Mutating a minibinder against a Pseudomonas DUF1987 protein

The target is a DUF1987 domain-containing protein from an unclassified Pseudomonas. Its site is mostly helical, running from a loop and a serine-rich patch, past a lysine and a hydrophobic cluster, to a strongly acidic stretch.

Target sequence: MENFYIEATATSPEVDFRFDQNLLAMKGESYPENAAAFYAPIVQQLREYLGSREDAQITANIALAYFNSSSTKMLFSIFDALDQAAQMGNRVEVNWYHDEEDETIFEFGEELKADFTAIIFNDHAIAS

Starting binder, 88 residues: SEEERLYREIREIGARIVEEYGGDEEEAERYLNDYVRELFRGLYPDVRIPEDPRGSPGEIIELMLRYGFTLREIRFSLRVVERILRHR

The predicted pose of the binder on its target:
Amino acid sequence: MENFYIEATATSPEVDFRFDQNLLAMKGESYPENAAAFYAPIVQQLREYLGSREDAQITANIALAYFNSSSTKMLFSIFDALDQAAQMGNRVEVNWYHDEEDETIFEFGEELKADFTAIIFNDHAIAS
Amino acid sequence: SEEERLYREIREIGARIVEEYGGDEEEAERYLNDYVRELFRGLYPDVRIPEDPRGSPGEIIELMLRYGFTLREIRFSLRVVERILRHR
């Protein structure tokens, strides 16, 4: 399946899914006016990709400097898809990046980690 | 069942938000309402949730269920609110 790319805007992150390399990335800030509409094609592409993989090693790099509460619902859906792929026998590693001073983003990551135990969750606190 | 366990857990978190983490009883409930209001604004921009300060955790849970949130998503949202309130 073709690689999937969305260019970042002021309110929505860059999405760079390199399916041919099993490398998934999201970077930037996320407070789209309509989170469901922004994330729908992303979740659809992700689920199609993950459903086509078995015994793969998949890496997801998530570097969101900010996200609003509606984006957290969509992030939950993304992590659920990754976790299901891990339960089906893939090795799914998620790298969660945040500013070391941003306790809110760190705490969101900890709650995601607690709900999705089949993935390998790595927290990365980045010095400002 | 797992659903009944999840629902019970959600109710317990909601009770803690109101009873244990508010310095002012209305402050924690107001924060939960504001969090959910922002959540709906970004997902369902035409939905208006009550601004009533008595938007109890039970009413918030039922609203989220009505609009298609799963019990796991509701638990996650309430855990996030509780964690934020714990660190205030």

The binder faces this site mainly with its second and fourth helices. Every structure and every effect on binding described here comes from computation, not experiment.

The first mutant has tyrosine in place of Glu38, on binder helix 2. Against the starting design, it loses on predicted affinity. The glutamate only grazes target Tyr66, Asn68 and Ser69, and the tyrosine grazes Ser69 alone. Such faint contacts do not explain the loss.

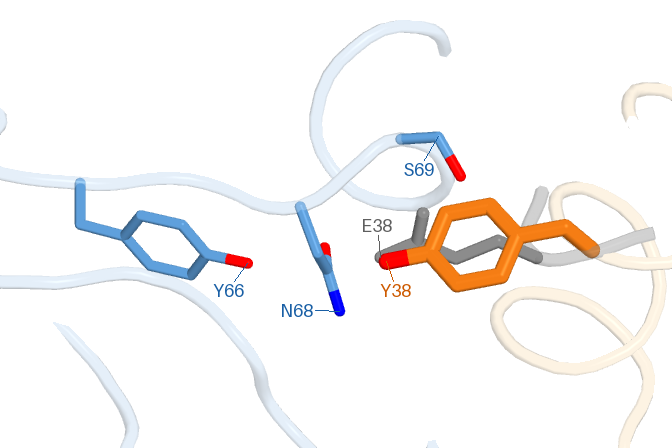
Tyrosine (orange) in place of binder Glu38 (gray), with target Tyr66, Asn68 and Ser69 in blue. In every panel, a dashed line is a polar contact in that particular model; the text counts only contacts that most of the models share.

With lysine in place of Glu73, on helix 4, the binder is predicted to perform far worse than the starting design. The glutamate lies against target Lys73 and Phe76 and forms a salt bridge with that lysine. The mutant cannot be placed reliably on the target, plausibly because an attracting pair of charges becomes a repelling one.

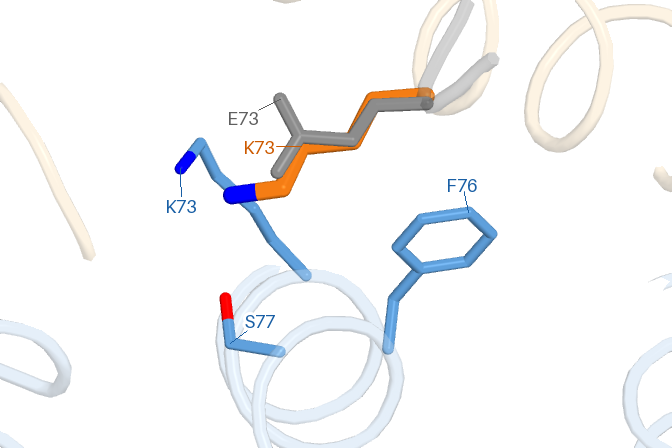
Lysine in place of binder Glu73, overlaid on the earlier pose, with target Lys73, Phe76 and Ser77.

Isoleucine in place of binder Leu43, together with leucine in place of binder Phe76, brings a large loss of predicted affinity. Leu43, on helix 2, rests on target Ala36, Ser70, Lys73 and Met74, while the phenylalanine, on helix 4, meets target Phe76, Glu111 and Leu112. No dependable binding arrangement emerges. Both replacements are hydrophobic, so shape probably matters at one or both positions.

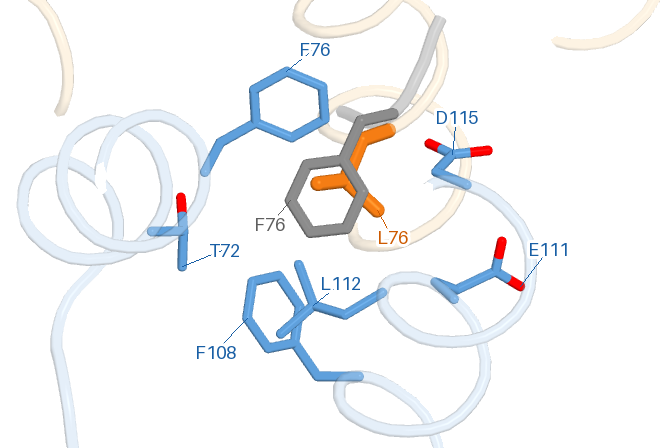
Leucine in place of binder Phe76, with target Thr72, Phe76, Phe108, Glu111, Leu112 and Asp115.

Consider tyrosine in place of Phe69, in a binder loop, which worsens modelled binding relative to the start. Either ring leans on target Lys73. The added hydroxyl may be awkward to accommodate, but the contacts show no cause.

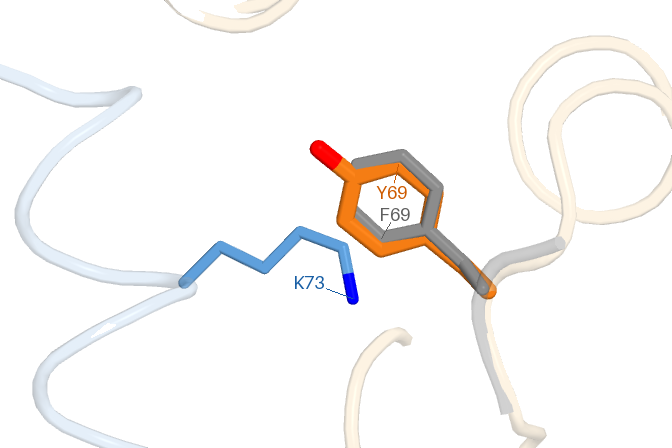
Tyrosine in place of binder Phe69, with target Lys73.

For phenylalanine in place of binder Tyr35 plus methionine in place of binder Phe76, computed binding is far weaker. Position 35, on helix 2, still touches target Ser69, but binder Leu39 loses its backbone hydrogen bond to that serine. The methionine keeps target Phe76 and trades Glu111 and Leu112 for Phe108. Losing the broad aromatic face may be costly, though either mutation could contribute.

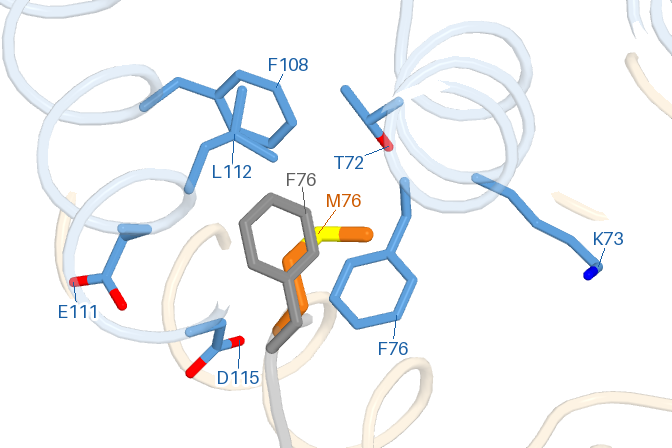
Methionine in place of binder Phe76, with target Thr72, Lys73, Phe76, Phe108, Glu111, Leu112 and Asp115.

A binder carrying arginine in place of Val18 roughly matches the starting design in predicted binding. Neither side chain at this helix 1 position makes lasting contact with the target, which fits the result. The mutation is not kept.

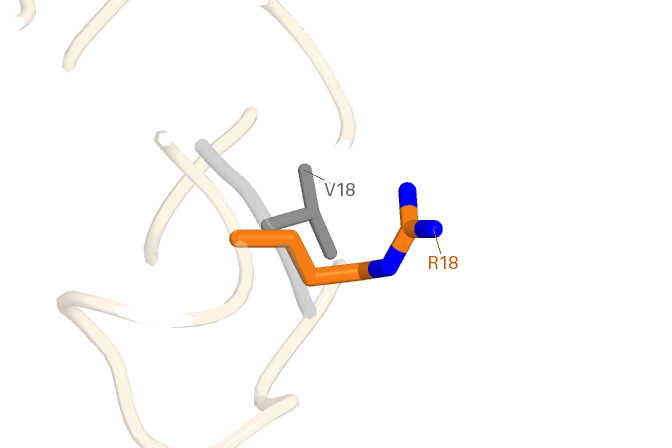
Arginine in place of binder Val18, with no target residue near enough to draw.

Against the starting design, the mutant with methionine in place of binder Leu39 wins on predicted affinity. Both residues sit against target Ser69 and Ser70 and hydrogen-bond to Ser69 through the helix 2 backbone. With the partners unchanged, one can only infer that a flexible, unbranched chain fits this patch better. Met39 is carried forward in the best design so far.

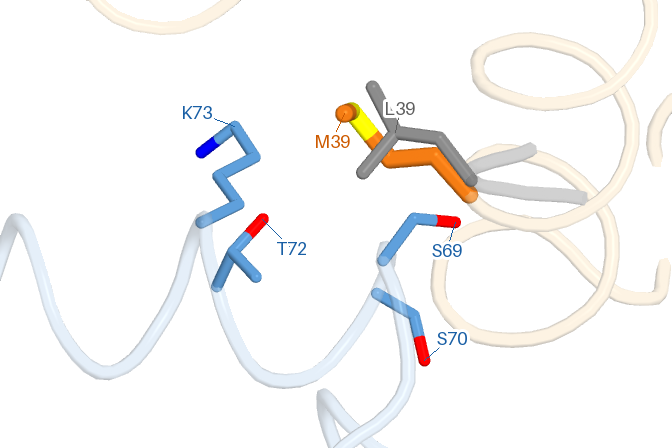
Methionine in place of binder Leu39, with target Ser69, Ser70, Thr72 and Lys73.

With alanine in place of Tyr35 and methionine in place of Glu38, the binder is expected to perform worse than the Met39 design. In that design, Tyr35 rests on target Ser69, bonds to it through the backbone, and hydrogen-bonds to target Thr72. Alanine holds none of these contacts, and position 38 stays peripheral. Helix 2 appears to shift: the Met39 backbone bond moves from target Ser69 to Ser70, and binder Leu43 and Tyr44 pick up target Ala36.

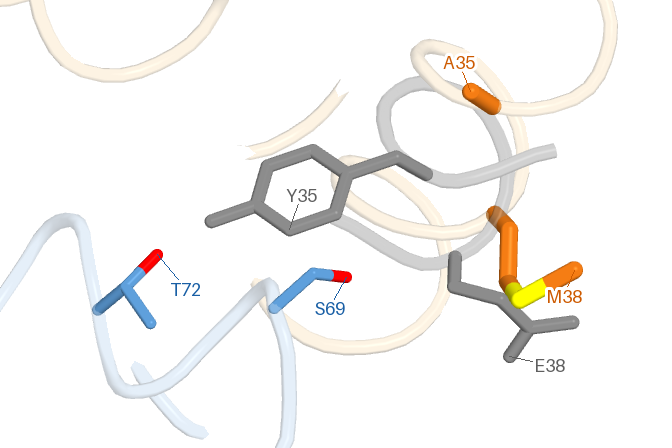
Alanine in place of binder Tyr35 and methionine in place of binder Glu38, with target Ser69 and Thr72.

Histidine in place of binder Met39 gives a large drop in predicted affinity. It stays against target Ser69 and hydrogen-bonds to the Ser69 backbone and to target Thr72, but leaves Ser70. Binder Tyr35 loses its own bonds to Ser69 and Thr72, suggesting that the polar ring competes with a neighbour for the same partners.

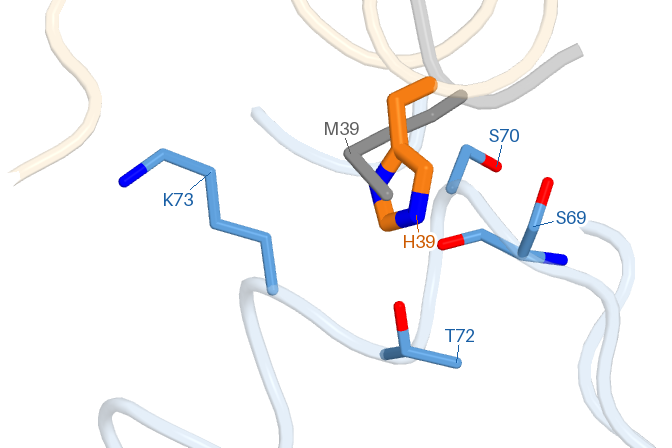
Histidine in place of binder Met39, with target Ser69, Ser70, Thr72 and Lys73.

Consider arginine in place of binder Tyr35, which is predicted to worsen binding. The tyrosine's contacts with target Ser69 and Thr72 vanish, as does the backbone bond from binder Met39 to Ser69. A long, charged chain seems to find nothing to hold on this neutral patch.

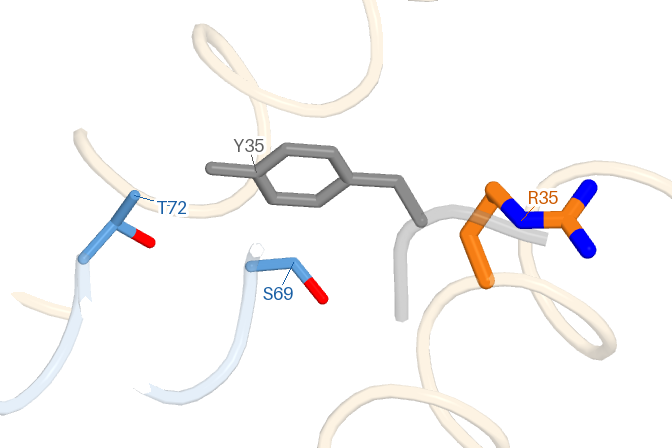
Arginine in place of binder Tyr35, with target Ser69 and Thr72.

For tyrosine in place of Arg83, on binder helix 4, computed binding is much weaker. The arginine forms salt bridges with target Glu107 and Glu111, whereas the tyrosine lies against Glu103. Binder Arg79 gains a bridge to Glu111, but other contacts go, including the hydrogen bond from binder His87 to Glu107. This acidic stretch probably needs the positive charge.

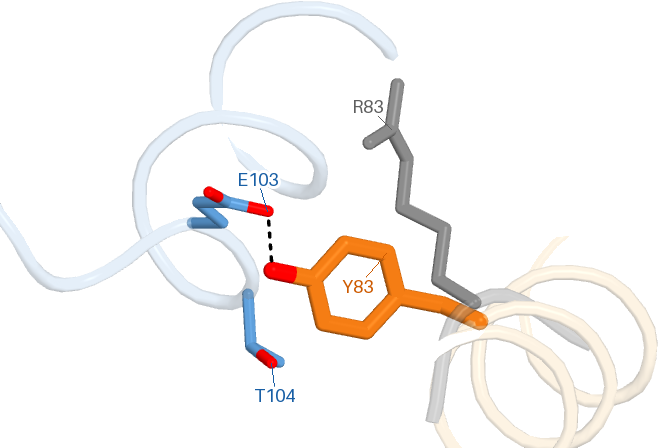
Tyrosine in place of binder Arg83, with the earlier binder overlaid on the new pose and target Glu103 and Thr104 drawn.

A binder carrying histidine in place of Tyr35 underperforms the best design so far in predicted binding. The smaller ring only brushes target Ser69 and makes no bond to Thr72, perhaps because it lacks the tyrosine's reach.

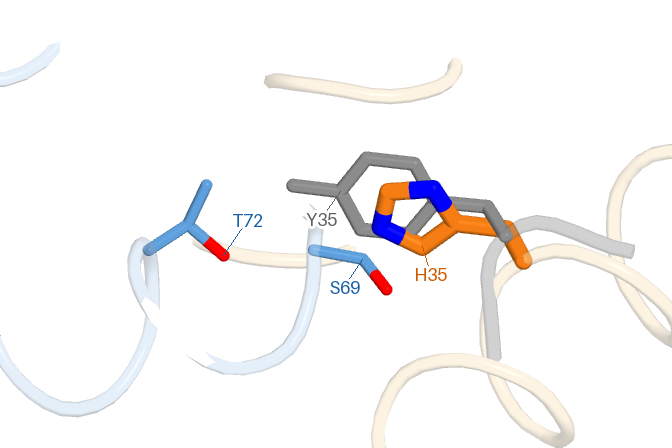
Histidine in place of binder Tyr35, with target Ser69 and Thr72.

Against the best design so far, serine in place of binder His87 about ties on predicted affinity. The histidine, at the end of helix 4, touches target Glu103 and Glu107 and hydrogen-bonds to the latter. Serine just skims Glu103, so those contacts appear dispensable. The serine is not adopted.

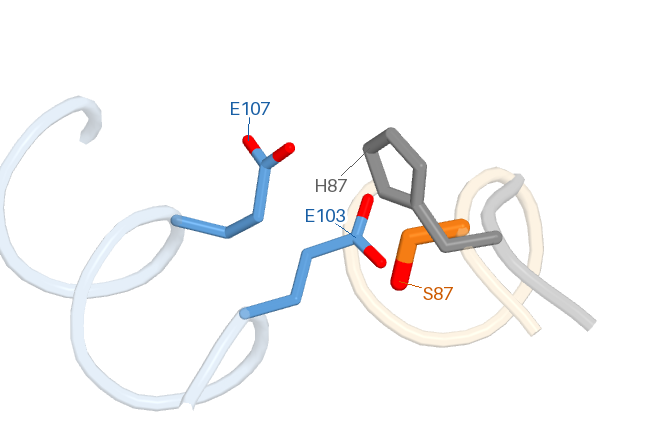
Serine in place of binder His87, with target Glu103 and Glu107.

With phenylalanine in place of Leu43 and asparagine in place of Phe69, the binder is modelled to perform far worse than the best design so far. The new ring keeps the leucine's target partners, Ser70, Lys73 and Met74, and adds Ala35 and Ala36. The asparagine swaps packing against target Lys73 for a hydrogen bond. Crowding at 43 or lost nonpolar cover at 69 could be responsible, but the effects cannot be separated.

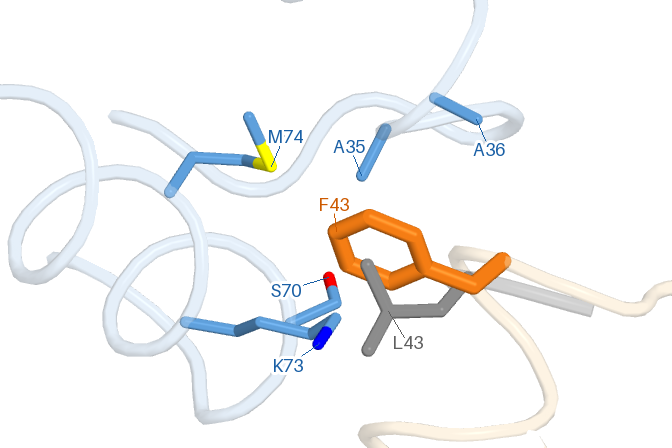
Phenylalanine in place of binder Leu43, with target Ala35, Ala36, Ser70, Lys73 and Met74.

Tyrosine in place of binder Leu43, with glutamine in place of binder Phe76, produces a steep loss of predicted affinity. In the best design so far, the leucine reaches target Ser70, Lys73 and Met74, and the phenylalanine sits among target Phe76, Phe108, Glu111 and Leu112. The mutant's placement is too uncertain to read contacts from. Polar groups presumably suit one or both of these largely hydrophobic spots poorly.

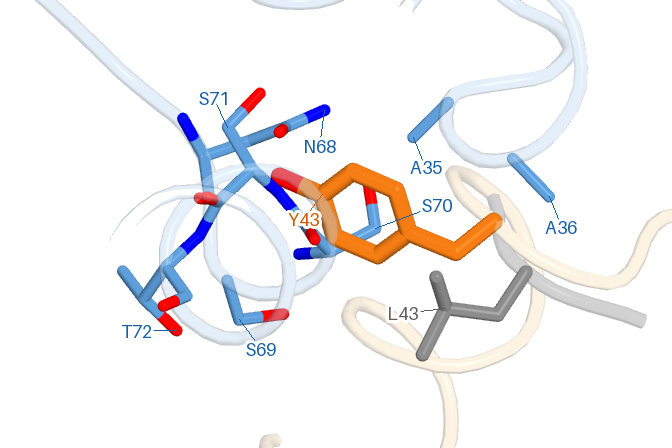
Tyrosine in place of binder Leu43, overlaid on the earlier pose, with target Ala35, Ala36 and Asn68 through Thr72.

Consider phenylalanine in place of binder Tyr35 on its own, which weakens predicted binding. The packing and backbone bond to target Ser69 survive, but the hydrogen bond to Thr72 goes, and binder Val80 parts from target Glu111. Since only the hydroxyl is removed, its bond to Thr72 likely helps explain the preference for tyrosine.

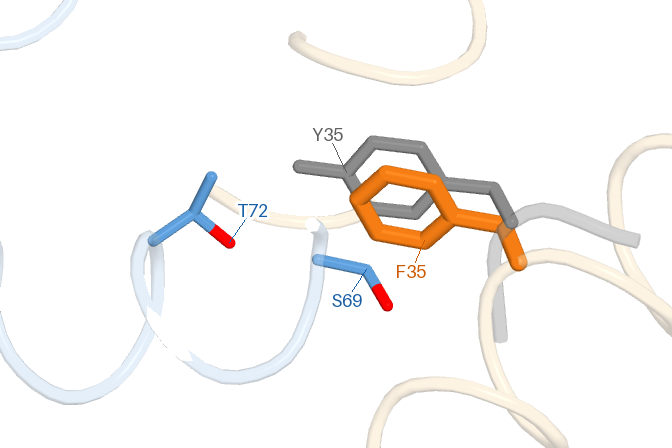
Phenylalanine in place of binder Tyr35, with target Ser69 and Thr72.

For leucine in place of Ser77 and valine in place of His87, both on binder helix 4, computed binding is tighter. Ser77 has no lasting target contact, while leucine lightly touches target Thr72 and Lys73. Valine stays against target Glu103 and Glu107 without the histidine's hydrogen bond. Binder Met39 and Glu73 gain packing against target Lys73, though binder Arg75 loses its salt bridge to target Asp115. A snugger fit around the lysine may account for the gain, but neither mutation is tested alone. Both are carried forward.

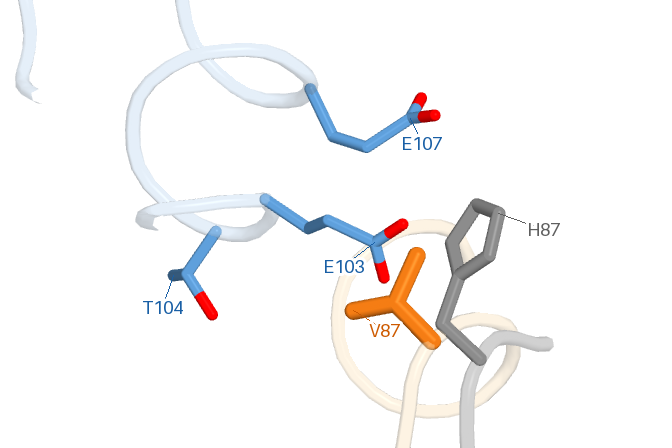
Valine in place of binder His87, with target Glu103, Thr104 and Glu107.

A binder carrying asparagine in place of Val87 roughly matches this new best design in predicted binding. It exchanges packing against target Glu103 and Glu107 for a hydrogen bond to Glu107. Elsewhere, binder Gly42 bonds to target Ala36 and binder Arg72 and Arg75 engage target Asp115, while binder Val80 and Ile84 lose contacts. The changes may offset each other, and valine stays.

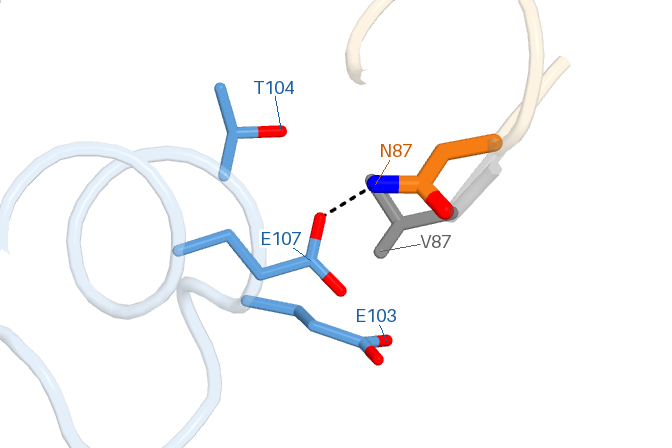
Asparagine in place of binder Val87, with target Glu103, Thr104 and Glu107.

The best design overall has methionine in place of Leu39, leucine in place of Ser77 and valine in place of His87. It is predicted to bind far better than the start, and its interface is modelled with confidence.

Final binder: SEEERLYREIREIGARIVEEYGGDEEEAERYLNDYVREMFRGLYPDVRIPEDPRGSPGEIIELMLRYGFTLREIRFLLRVVERILRVR

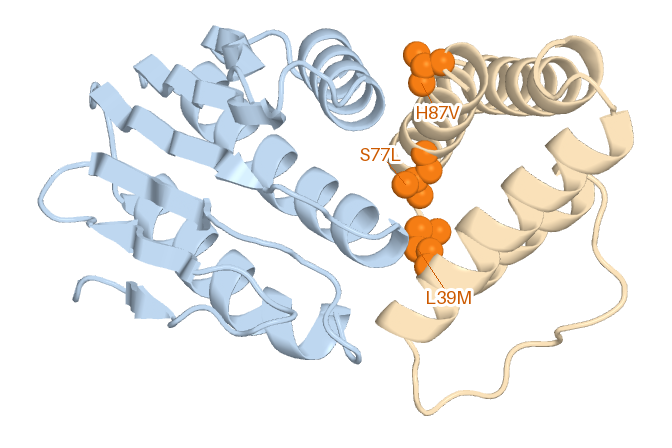
The final complex, with the target pale blue, the binder pale orange and the side chains that differ from the start as orange spheres.

On binder helix 2, the predictions favor tyrosine at 35, reaching target Ser69 and Thr72, and a flexible nonpolar methionine at 39, lying over target Ser69, Ser70 and Lys73. Binder Gly42 adds a backbone hydrogen bond with target Ala35. Around target Lys73, they favor leucine at binder position 43, phenylalanine at 69 and a negative charge at 73. Binder Phe76 fills the hydrophobic cluster of target Phe76, Phe108 and Leu112, although the evidence at 43 and 76 comes only from paired mutations.

Along helix 4, the favored design answers acid with arginine: binder Arg72 pairs with target Asp80, Arg79 with target Glu111 and Asp115, and Arg83, the only one tested, with target Glu107 and Glu111. Binder Val80 and Ile84 add nonpolar packing, and Leu77 with Val87 is favored as a pair, though 87 also tolerates polar residues. The predictions argue against reversing the charge at 73, removing it at 83, replacing Tyr35, putting histidine at 39 or tyrosine at 38 or 69, and reshaping the hydrophobic anchors in pairs.